# Review of a minibinder design against MntR

The target was the transcriptional regulator MntR from Pirellulaceae.

Target sequence: MRKPSTRSSPTKNQHESVRKDHAIETAQDYVEAIDDLIAEKGECRLVEIARRFAVSHVTANRTVARLKRDGFVQSEPYGPISLTASGRRMAIESRRRHEIVLRFLKTLGVREETAVLDAEGMEHHVSEETLQAMERYVQRETETAEETNSSGKNPVAVNTKPRRRG

Starting binder sequence: SREESRRIFLQAFRIFFFLFENRIPKGSPVFREAIARARALRERLRQMGEDGAVLAHIVELLERDAEAAQ

Every structure and binding outcome described here was predicted by computation, and none was measured.

## 1. I58→V

In the starting design, which served as the first lead, I58 on binder helix 3 rested against target L108. Predicted affinity fell with valine. The mutant could not be placed reliably on the target, but the shorter side chain may have reached L108 less well.

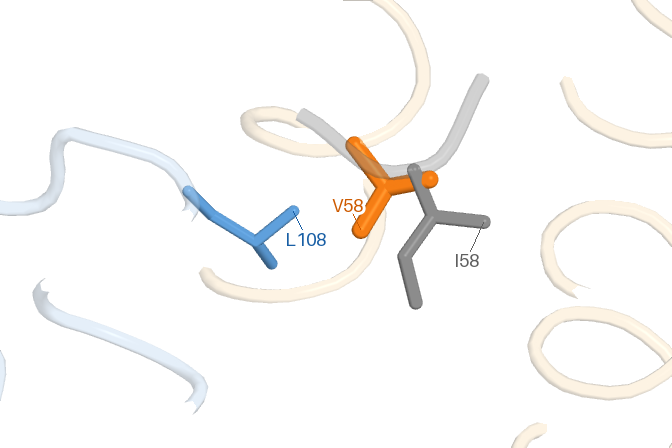
I58→V beside target L108, with the old side chain gray, the new one orange and target residues blue. Each close-up shows one of several predicted models, with close polar atoms joined by dashes; the text follows the consensus of the predictions, so the two can differ.

## 2. V54→F

V54, also on binder helix 3, sat against target L105 and D118. The calculation strongly disfavored phenylalanine. No dependable complex emerged, possibly because the ring was too large for the space valine occupied.

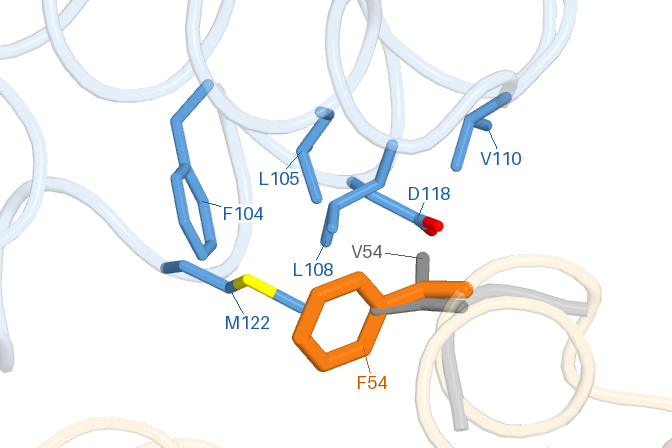
V54→F among target F104, L105, L108, V110, D118 and M122.

## 3. H57→M

One turn along helix 3, binder H57 contacted target V110. Methionine was predicted to impair binding. Its placement was uncertain, so the contacts offered no explanation.

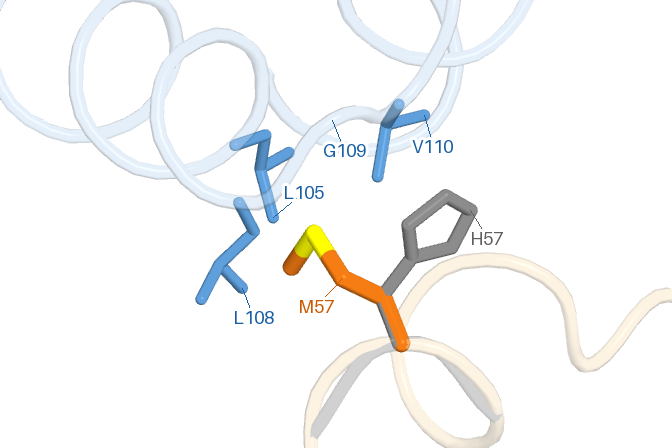
H57→M overlaid on the lead's pose, with target L105, L108, G109 and V110.

## 4. F13→Y

F13 on binder helix 1 nestled among target F104, M122 and M134. With tyrosine, predicted affinity dropped sharply. The binding geometry was unresolved, although burying a hydroxyl among these nonpolar side chains would plausibly be costly.

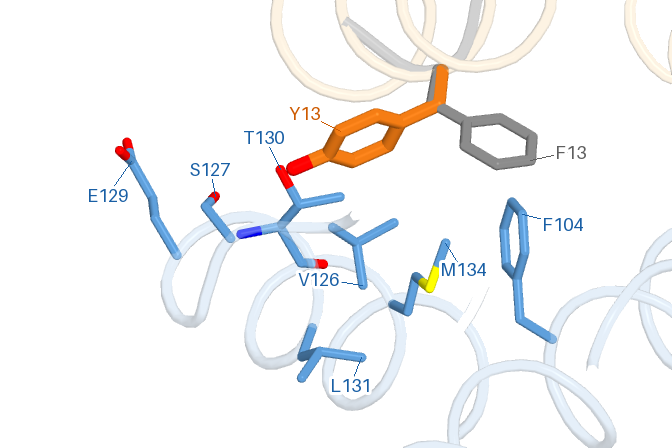
F13→Y overlaid on the lead's pose, near target F104, V126, T130, L131 and M134.

## 5. L61→Y

Binder L61, on helix 3, only grazed target Y137. Tyrosine was heavily disfavored by the calculation and left no trustworthy arrangement of the chains. The position may have had less room for a rigid ring than its light contact suggested.

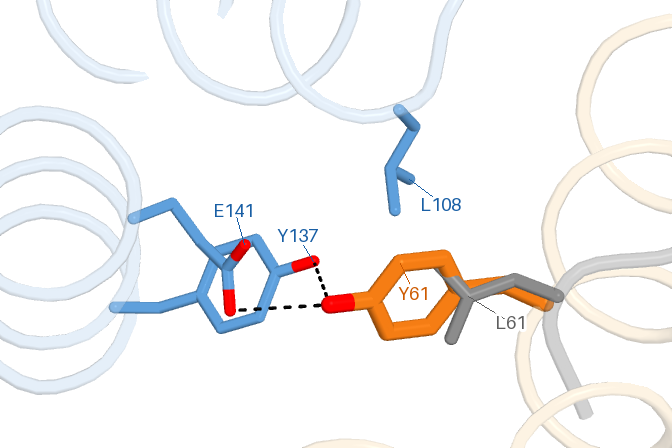
L61→Y with target L108, Y137 and E141.

## 6. E21→K

E21 on binder helix 1 formed a salt bridge with target R136. Reversing its charge was predicted to impair binding severely. The complex was not modelled with confidence, but lysine presumably replaced attraction to the arginine with repulsion.

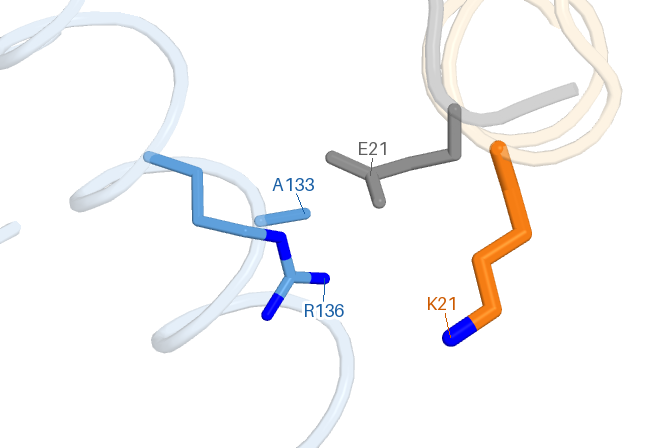
E21→K superimposed on the lead's pose, beside target A133 and R136.

## 7. L10→V

L10 on binder helix 1 brushed the target's loop residues H125 and V126. Predicted affinity fell steeply with valine, and no reliable structure was obtained. Such light contacts hardly explained the loss; valine's weaker preference for helices may have contributed.

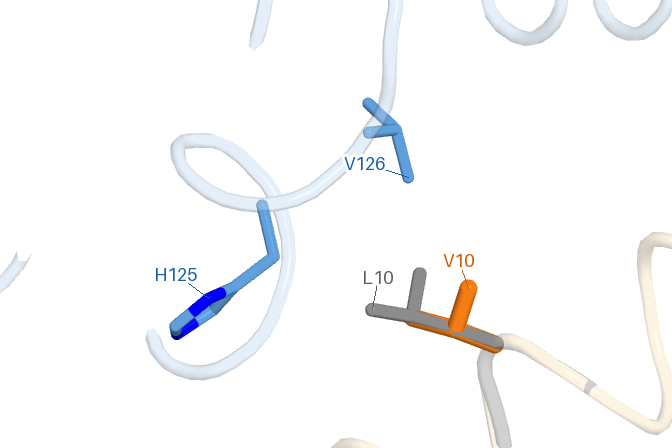
L10→V superimposed on the lead's pose, beside target H125 and V126.

## 8. F9→K

F9 on binder helix 1 made only glancing contact with target M122. Predicted affinity rose with lysine, and this mutant replaced the starting design as the current lead. K9 formed a salt bridge with target D118 and lay against M122, while binder L61 gained contact with target L108. Lysine probably suited this spot by offering a hydrocarbon stem to the methionine and a positive tip to the aspartate.

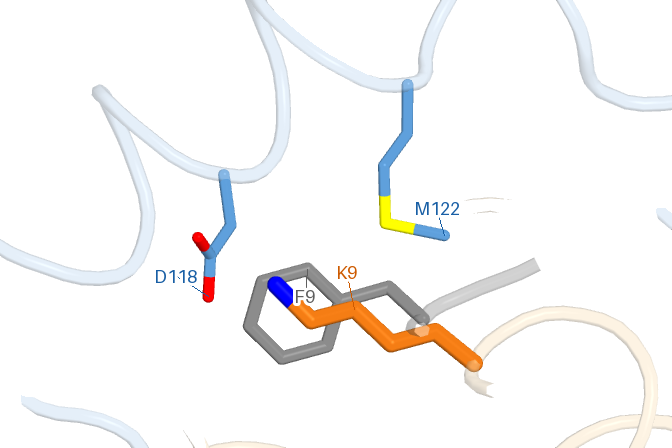
F9→K with target D118 and M122.

## 9. F16→M

F16 on binder helix 1 pressed against target F104, L108 and Y137. Methionine left predicted affinity about the same and was not adopted. It reached the same residues, although binder L61 lost its contact with L108. A long, flexible hydrophobic side chain apparently could stand in for the ring.

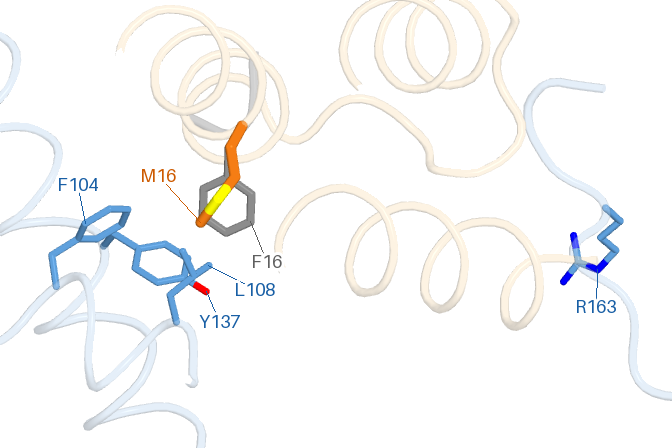
F16→M with target F104, L108, Y137 and R163.

## 10. E21→L

This mutation put an uncharged side chain in place of binder E21, the salt-bridge partner of target R136. The calculation strongly disfavored it, and the binder's position was left in doubt. Since both lysine and leucine fared badly, the negative charge itself probably mattered.

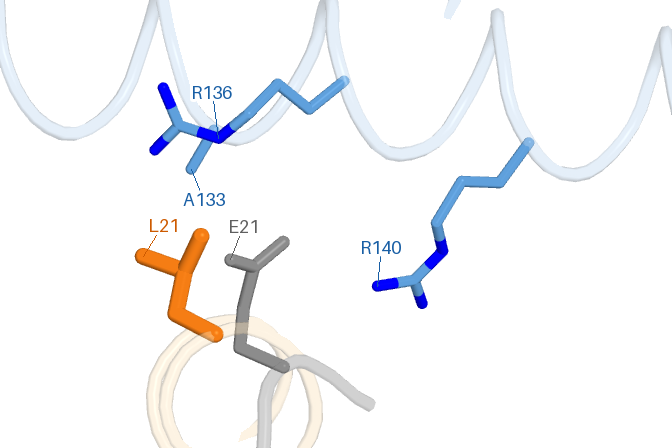
E21→L with target A133, R136 and R140.

## 11. F17→L

In the current lead, F17 on helix 1 contacted target F104, T130, A133 and M134. Leucine was predicted to improve binding and was carried forward with K9. It kept F104, A133 and M134 but gave up T130. The gain may therefore have come from an easier fit of the smaller side chain against the target's helices.

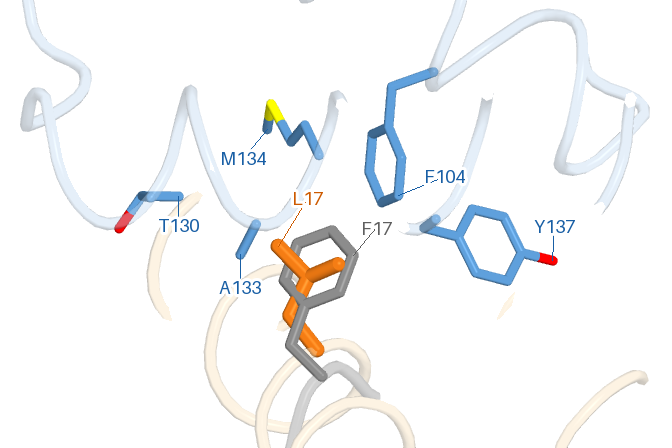
F17→L among target F104, T130, A133, M134 and Y137.

## 12. F13→I

Binder F13 now touched target F104, L105, M122 and M134. The calculation favored isoleucine, which joined K9 and L17 in the current lead. I13 retained all but L105, and binder K9 added close packing to its salt bridge with target D118. Less bulk, with no added polarity, may have let helix 1 settle more snugly.

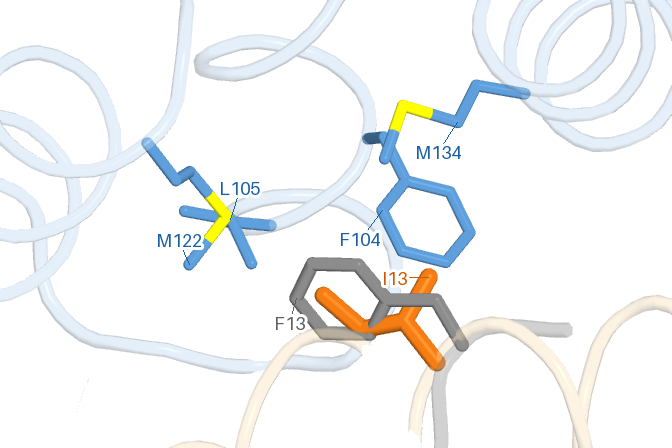
F13→I among target F104, L105, M122 and M134.

## 13. V54→Y

V54 of the current lead leaned on target L105. Tyrosine caused a large fall in predicted affinity. It reached target L105, V110, D118 and M122, but the binder shifted: its R6 lost packing against M122, and its K9 against D118. Relief of a like-charge approach between binder D51 and target D118 did not compensate. As suspected for phenylalanine, the ring seemed too big to fit without displacing the binder.

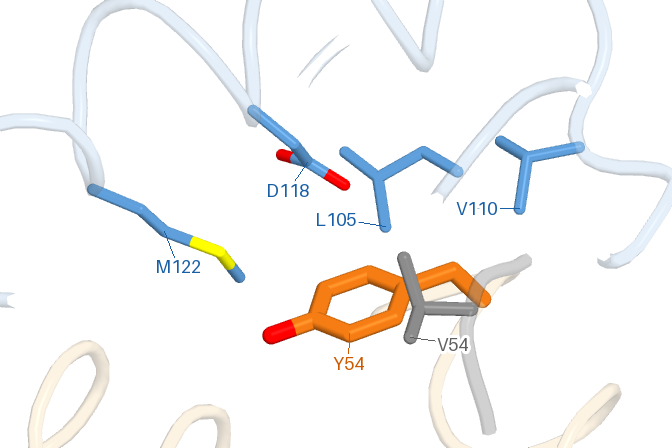
V54→Y with target L105, V110, D118 and M122.

## 14. H57→A

Binder H57 now lay against target L108, G109 and V110 and hydrogen-bonded to the G109 backbone. Predicted binding was essentially unchanged with alanine, and the current lead kept histidine. A57 touched only L108, suggesting that the hydrogen bond and loop contacts added little. Methionine's penalty, seen in an earlier lead, may thus have come from accommodating methionine more than from losing histidine.

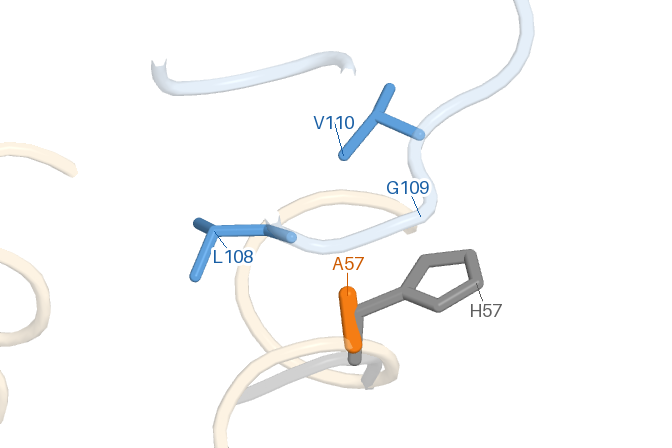
H57→A with target L108, G109 and V110.

## 15. L17→Q

Binder L17 covered target F104, A133 and M134. Glutamine was disfavored by the calculation, so leucine stayed. Q17 hydrogen-bonded to the backbone of target T130 and still met A133, but lost F104 and M134. The polar bond apparently did not repay the lost hydrophobic packing.

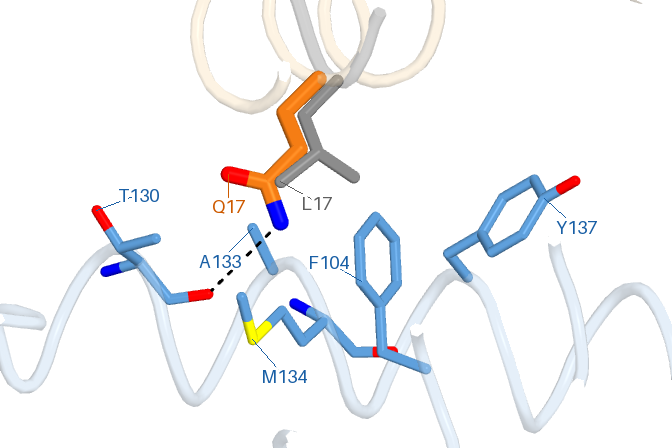
L17→Q among target F104, T130, A133, M134 and Y137.

## 16. F16→S

Binder F16 still spanned target F104, L108 and Y137. Serine was predicted to impair binding greatly. It made no consistent contact with the target, and binder L61 again parted from L108. Methionine had lost that L61 contact without penalty, so the likelier cause was the hydrophobic surface that serine left uncovered.

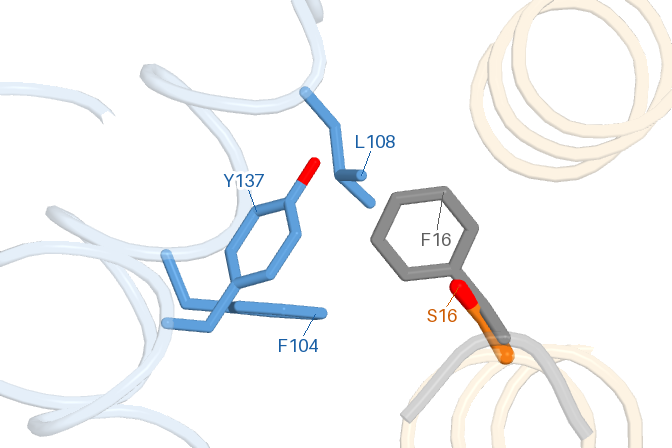
F16→S with target F104, L108 and Y137.

## 17. F20→M

F20 on binder helix 1 lay across target R136, Y137 and R140. The calculation showed no clear preference between it and methionine, and phenylalanine was retained. M20 contacted only Y137, which suggested that packing against the arginines was dispensable.

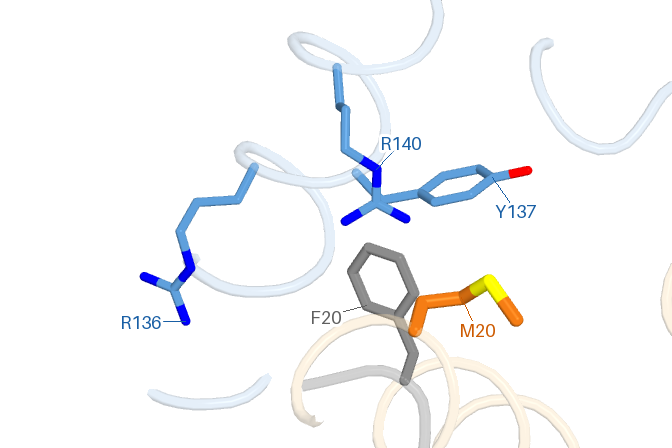
F20→M with target R136, Y137 and R140.

## The final design and what MntR wants from a binder

The best design was mutant 12, carrying F9→K/F13→I/F17→L. Its predicted affinity was far above that of the starting design, and its interface was modelled with confidence.

Final binder sequence: SREESRRIKLQAIRIFLFLFENRIPKGSPVFREAIARARALRERLRQMGEDGAVLAHIVELLERDAEAAQ

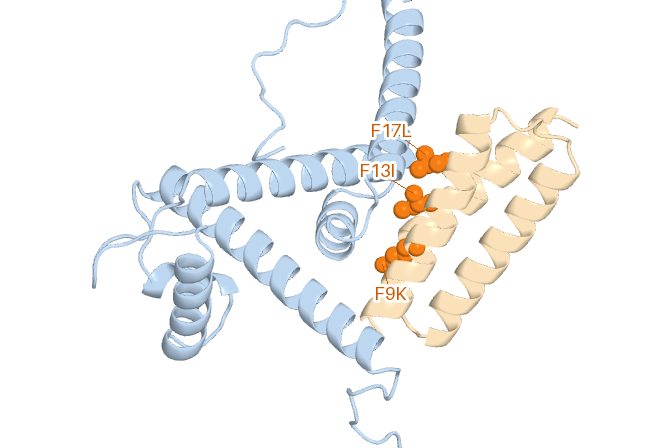
The final complex, with the target pale blue, the binder pale orange and the side chains of F9→K/F13→I/F17→L as orange spheres.

The predictions favored a hydrophobic core in which binder positions 13, 16 and 17 surrounded target F104 and reached L108, M122, A133, M134 and Y137. Isoleucine at 13 and leucine at 17 were each preferred to phenylalanine, whereas tyrosine at 13 and glutamine at 17 were disfavored. Position 16 appeared to need a large nonpolar side chain, accepting phenylalanine or methionine but not serine. Phenylalanine and methionine also served about equally at position 20, against target Y137.

On either side of that core, the calculation favored complementary charges: binder K9 opposite target D118, and binder E21 opposite target R136. Removing or reversing the charge at 21 carried a large predicted cost. Leucine was also much preferred to valine at binder position 10, beside target H125.

On binder helix 3, facing target L105 and L108, the predictions favored keeping the aliphatic V54, I58 and L61. Position 57 tolerated alanine in place of histidine, though methionine was disfavored. The other changes to avoid on this helix were shortening I58 and, above all, placing aromatic rings at 54 or tyrosine at 61.